User: The target is a BIG2 domain-containing protein from an unclassified Pradovirus, possibly just one domain of it.

Target sequence: MLKSDFSNYTGLFGRGNYLVRELLALVEHAEKHPQTAAPLETLFNADVSRVQAAITAAKSRAESSGPGGGPLGNPATSLTLAPATASVAVGATTQLTATVVPADADGTTTYVSSDPGVATVSASGLVTGVAEGSATITATRGSKSDTSDITVTAE

Starting minibinder sequence: DHYSYETLLEVLRSHFAQVLQIVENPSLYTVKDIEQFQKNVLKFKRMVKRSGNEFADFFLERADNMLEILEYLKKQQ

A model of the two together, with the target as the first chain:
Amino acid sequence: MLKSDFSNYTGLFGRGNYLVRELLALVEHAEKHPQTAAPLETLFNADVSRVQAAITAAKSRAESSGPGGGPLGNPATSLTLAPATASVAVGATTQLTATVVPADADGTTTYVSSDPGVATVSASGLVTGVAEGSATITATRGSKSDTSDITVTAE
Amino acid sequence: DHYSYETLLEVLRSHFAQVLQIVENPSLYTVKDIEQFQKNVLKFKRMVKRSGNEFADFFLERADNMLEILEYLKKQQ
Repeated sequence: MLKSDFSNYTGLFGRGNYLVRELLALVEHAEKHPQTAAPLETLFNADVSRVQAAITAAKSRAESSGPGGGPLGNPATSLTLAPATASVAVGATTQLTATVVPADADGTTTYVSSDPGVATVSASGLVTGVAEGSATITATRGSKSDTSDITVTAE
Repeated sequence: DHYSYETLLEVLRSHFAQVLQIVENPSLYTVKDIEQFQKNVLKFKRMVKRSGNEFADFFLERADNMLEILEYLKKQQ
């Protein structure tokens, strides 16, 4: 499975690099439609840094002579995402708080929504209601994760 | 079903964040997980098509790219 891990990063960062292509498309869109540049930068700024970090990490793993290095130096021992449940109207927002122990644990805290068509979540944990329904937001730091169950109500 | 550019962009970004999470943490996601994310992206395409948004083609192209990435990642499992 080392081969498939290596192939993931090589295929994603080599010829026809899908992540780079996505970033270039955003830039091209902003160049064609300057009014879109500020919203694009605001929403995707952290994602650009994550793509660059992923490329750097993949290069480091490809240059390694053995299995990955030893265990993480300062791994997260817990992550708590609050509140555990929340309700937000369509178009409204609510901020989630991820508490990681130790606070300076390795890695970054990332967020994903189980259904972005119902609720989105920003890189900083800000949830926006999009359409009536339910979605689960998962915060992750290293091997630790926690969830918040979001109910989106009509306006 | 009219969605603003900003709303569609927030939804797009949230889907892209799912893709990045899989790229960064491939061992945390199963084939079934990736298939669910593909379904979510297809639902986003429907949302865009129904939106009447002037940038629909842009969002549809981004959705198609994410589907390609997800298919590649699924095959690497």

Expert: All structures and binding outcomes here are computational predictions, and none comes from an assay.

User: What does H15W, in the binder's first helix, do to binding?

Expert: It leaves predicted binding about the same. Histidine and tryptophan both rest against P116 in a target loop, so the larger ring finds no new partner. The starting design stays.

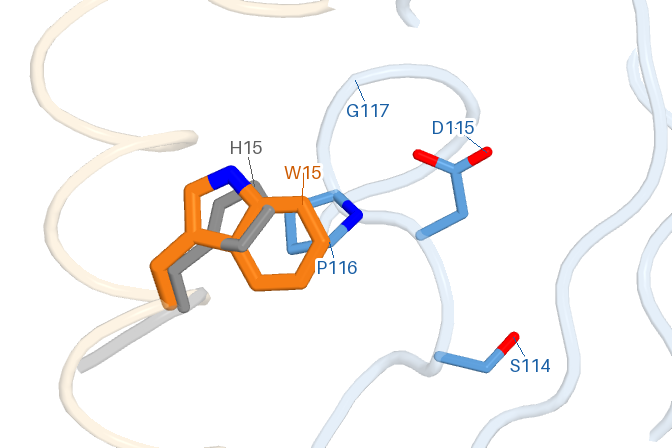
H15W beside target P116, with the old side chain gray, the new one orange and target residues blue. In every panel, a dashed line is a polar contact in that particular model; some don't hold up in repeat predictions, and the text doesn't count them.

User: Is L20M, in the same helix, favourable or unfavourable?

Expert: Favourable in the prediction, so it is carried forward. Leucine touches target L19, D47, R50 and V51, whereas methionine lies against Y18 and L19. Binder F16 also reaches target Y18, and binder Y5 gains a hydrogen bond to target H29. The flexible, unbranched chain may fit this hydrophobic patch more easily.

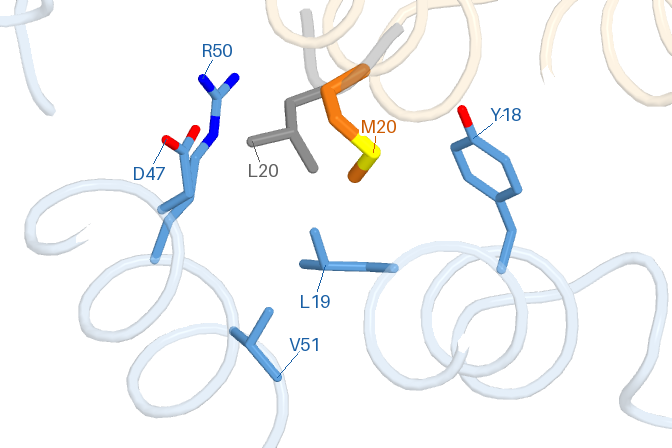
L20M with target Y18, L19, D47, R50 and V51.

User: Does F58V, in the third helix, reduce affinity?

Expert: Yes, it reduces predicted affinity. Phenylalanine covers target L26 and H29, but valine reaches only H29. It is probably too short to bury the leucine, and F58 stays.

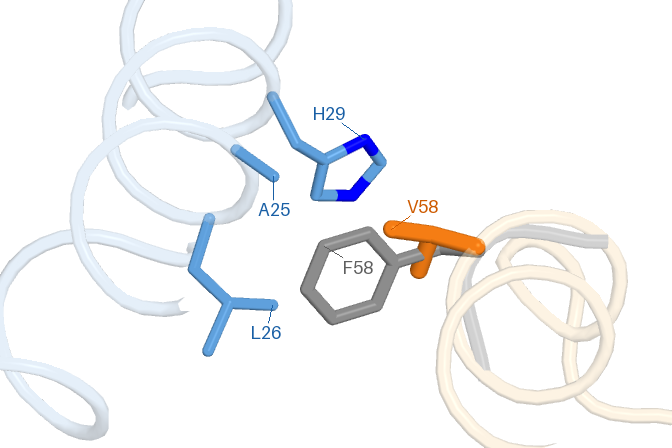
F58V with target A25, L26 and H29.

User: Is binding worse or better with R62Y, a turn further along?

Expert: Worse, as modelled. The binder's arginine lies against target E22 and forms a salt bridge with it, which neutral tyrosine cannot do. Losing that charge pair is a plausible cause, but the mutant has no reliable placement from which to read new contacts.

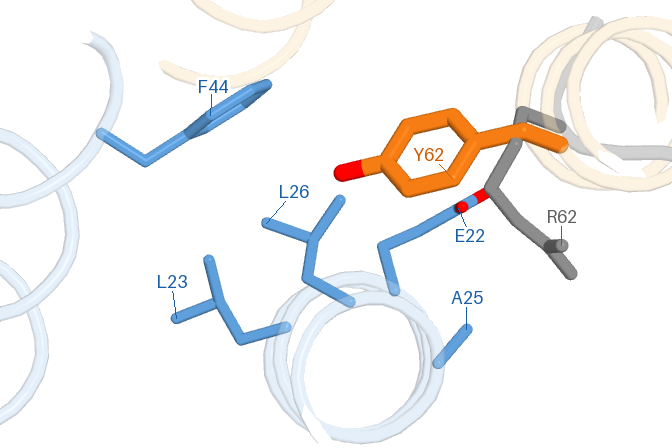
R62Y with target E22, L23, A25, L26 and F44.

User: Is the A17I mutant an improvement or a regression over the best design so far?

Expert: A predicted regression. This first-helix alanine only grazes target Y111, and isoleucine adds merely glancing contact with D47 and R50. Binder S14 loses its hydrogen bond to the backbone of target V121, though other contacts form. The extra bulk may disturb how the helix sits, and alanine stays.

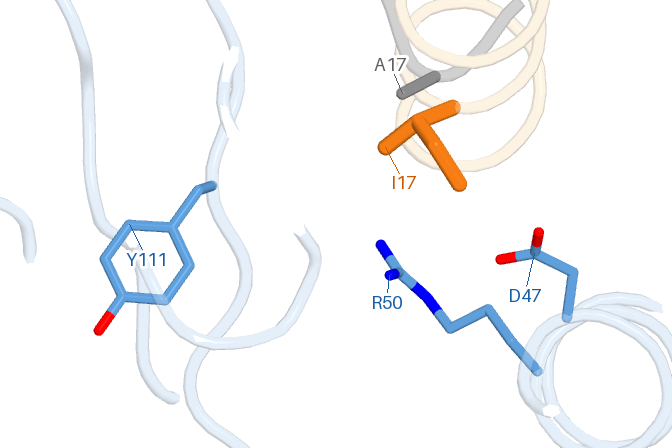
A17I with target D47, R50 and Y111.

User: What does H15Q do to binding?

Expert: It greatly impairs predicted binding. Histidine rests on target P116, while the glutamine mutant cannot be placed with confidence. That leaves no trustworthy contacts to explain the drop, and histidine is kept.

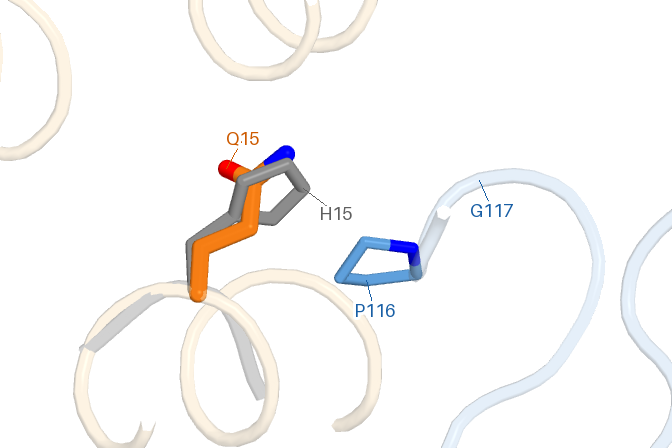
H15Q near target P116 and G117, with the mutant laid onto the earlier design's pose.

User: Is N40V, in the second helix, favourable or unfavourable?

Expert: Unfavourable, according to the prediction. The binder's asparagine hydrogen-bonds to the backbone of target S114. Valine's side chain cannot make that bond and only brushes target V112 and S113, and the binder shifts position. The asparagine may help fix its alignment.

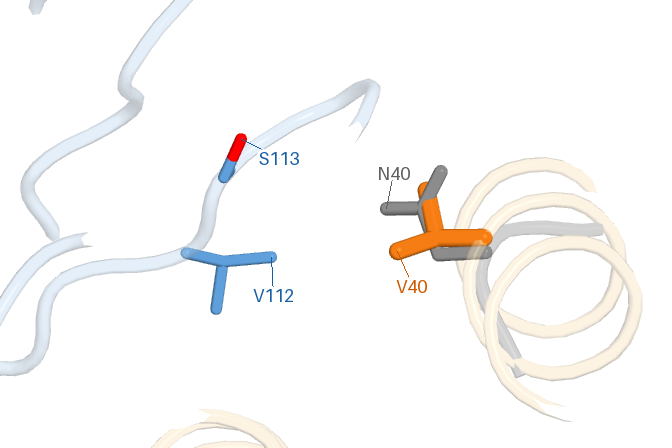
N40V near target V112 and S113, with the old binder laid onto the new pose.

User: Does E24D, in the first helix, reduce affinity?

Expert: No, computed affinity stays about level. Glutamate forms a salt bridge with target R50, and the shorter aspartate pairs with target R15 instead. Trading one arginine for another seems to be an even exchange, so E24 remains.

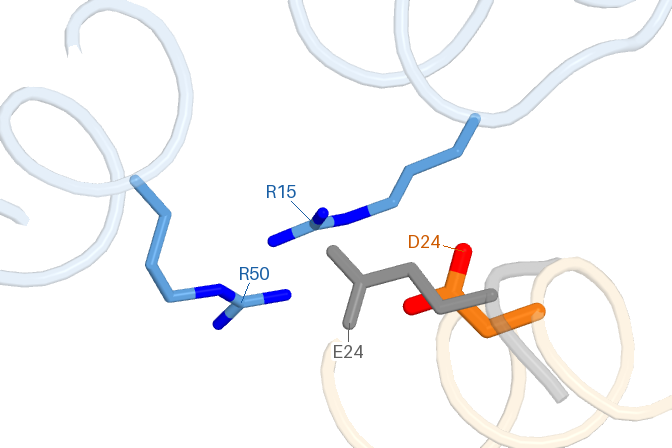
E24D with target R15 and R50.

User: Is binding worse or better with R62P?

Expert: Far worse, in the prediction. Proline cannot replace the arginine's salt bridge to target E22, and no dependable binding arrangement emerges. It also lacks the backbone NH needed within a helix, so distortion of the third helix could explain why it fares worse than tyrosine.

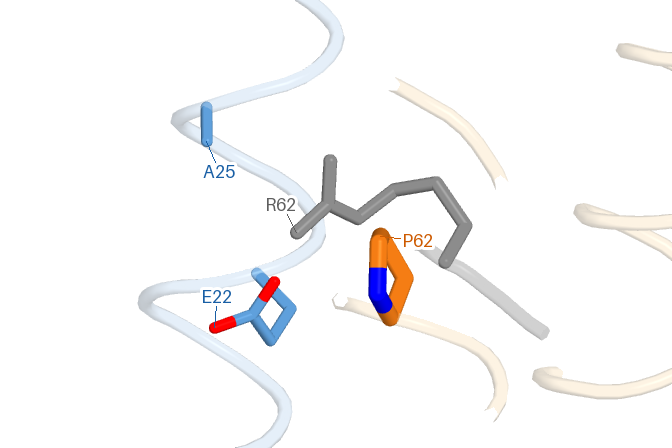
R62P with target E22 and A25.

User: Is I69K, in the third helix, an improvement or a regression?

Expert: A large predicted improvement, and it joins L20M in the best design so far. Both side chains lie against target Y18. Lysine can lay its carbon chain along the ring while keeping its charged tip in water, which may suit this spot. Elsewhere, binder F16 gains contact with target L23, and binder M20 with target D47. The bond between binder Y5 and target H29 disappears, so it seems dispensable.

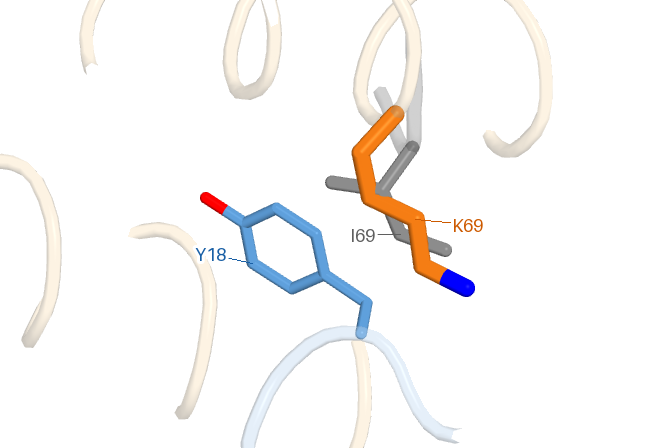
I69K beside target Y18.

User: What does H15Q do now that K69 is present?

Expert: It leaves predicted binding essentially unchanged. Glutamine sits against target P116 just as histidine does, so a ring is not required there. The earlier drop evidently depends on the rest of the binder, and K69 may make the complex more tolerant. H15 stays.

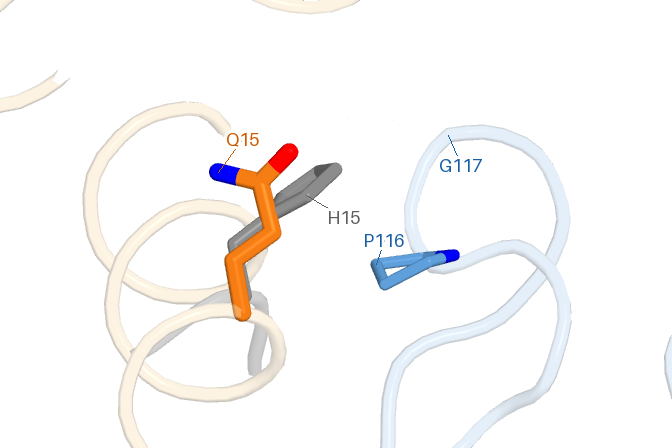
H15Q beside target P116 and G117.

User: Is K69H favourable or unfavourable?

Expert: Favourable, as computed, and it is carried forward. Histidine keeps lysine's contact with target Y18, while binder R13 gains contact with target L43, and binder V23 with target L19. A polar ring may pair well with the tyrosine. Since histidine is mostly neutral, a full positive charge seems unnecessary.

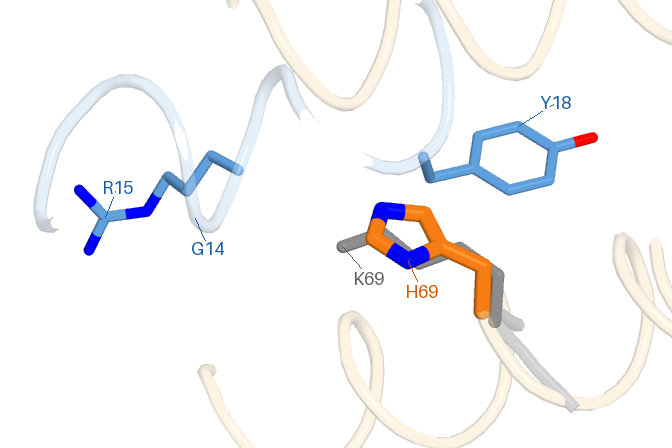
K69H with target G14, R15 and Y18.

User: Does R13F, in the first helix, reduce affinity?

Expert: Yes, predicted affinity falls sharply. The arginine touches target L43, F44 and A123, forms a salt bridge with D47 and hydrogen-bonds to the backbone of V121. Phenylalanine meets target L26, L43 and F44 but makes neither polar link, and binder L9 and F16 both lose contact with F44. Hydrophobic contact alone apparently cannot replace an arginine that ties a target helix and strand together.

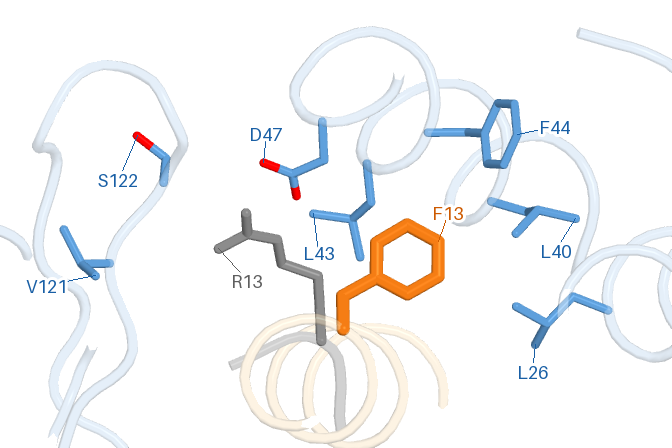
R13F with target L26, L40, L43, F44, D47, V121 and S122.

User: Is binding worse or better with S14N, next door?

Expert: Neither; the prediction is about the same. Both residues touch target P116 and T120, and asparagine adds a hydrogen bond to the backbone of V121. That bond may only repay the cost of removing water from the amide. S14 stays.

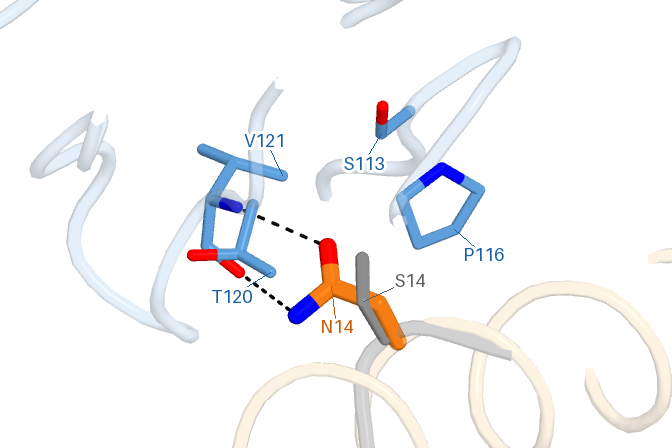
S14N with target S113, P116, T120 and V121.

User: Is E10M, in the same helix, an improvement or a regression?

Expert: Neither; it is predicted to perform on par. Methionine keeps glutamate's contact with target L43 and also reaches T128. The charge appears unimportant and the added contact brings no clear benefit, so E10 stays.

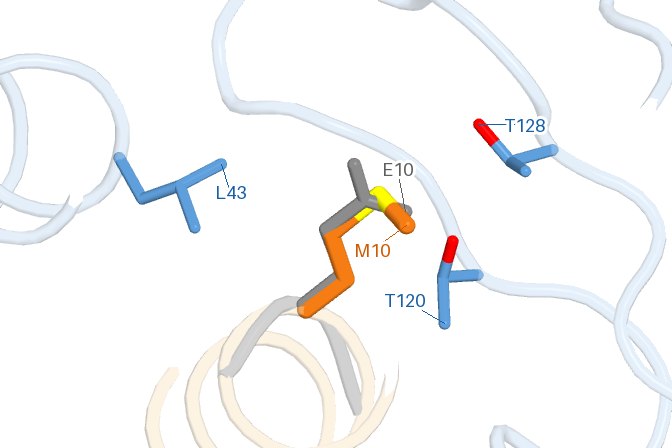
E10M with target L43, T120 and T128.

User: What does N40H do to binding?

Expert: It severely impairs modelled binding. Like the binder's asparagine, histidine hydrogen-bonds to the backbone of target S114 and touches D115, so the contacts do not explain the loss. Taken with the valine mutant, it suggests that the site needs asparagine's compact shape as well as its bond.

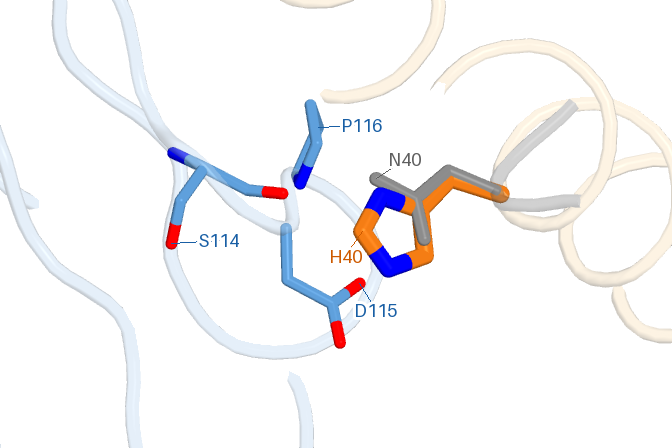
N40H with target S114, D115 and P116.

User: Is H69M favourable or unfavourable?

Expert: Unfavourable in the prediction, so histidine stays. Methionine still lies against target Y18 and also reaches target R15, so more contact does not ensure a better result. With lysine outdoing isoleucine too, the position seems to prefer a polar side chain.

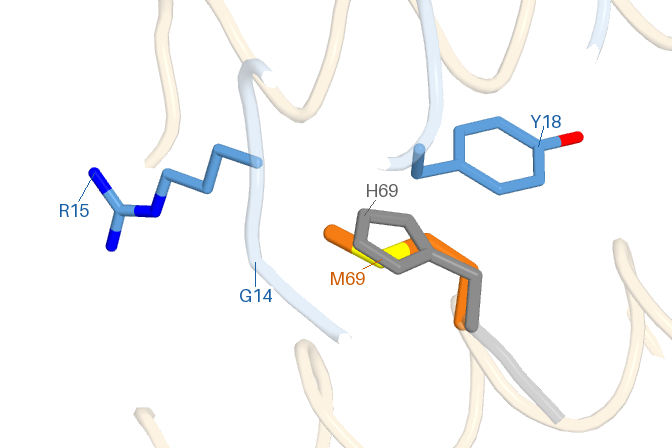
H69M with target G14, R15 and Y18.

User: Which design comes out best overall?

Expert: The one carrying L20M and I69H, the latter reached by way of lysine. Its predicted binding is far better than the starting design's, and its interface is modelled with confidence.

Final sequence: DHYSYETLLEVLRSHFAQVMQIVENPSLYTVKDIEQFQKNVLKFKRMVKRSGNEFADFFLERADNMLEHLEYLKKQQ

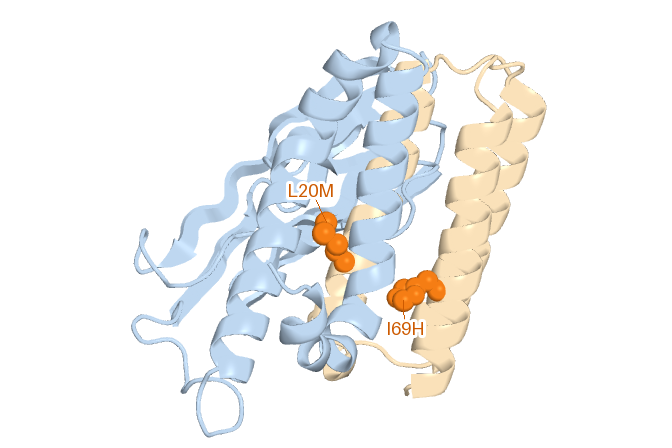
The final complex, with the target pale blue, the binder pale orange and side chains that differ from the start as orange spheres.

User: What does this target want from a binder?

Expert: The predictions favor hydrophobic cover for the target's helices, held by well-placed polar links. Binder L9 and F16 sit against the patch around target F44, though neither is tested by replacement. The large ring of F58 covers target L26 and H29. Flexible methionine is preferred to leucine at binder position 20, near target L19, and a polar residue, with histidine the best tried, suits position 69 against target Y18.

The favored polar links are binder R13 to target D47 and the V121 backbone, binder R62 to target E22, and binder N40 to the target's S114 backbone. Binder positions 10, 14 and 24 accept the replacements tried without benefit, while tolerance at 15 depends on the surrounding design.

The predictions argue against swapping either arginine for an aromatic ring, putting proline in the third helix, shrinking F58, enlarging A17, replacing N40 with valine or histidine, or using a hydrophobic chain at position 69.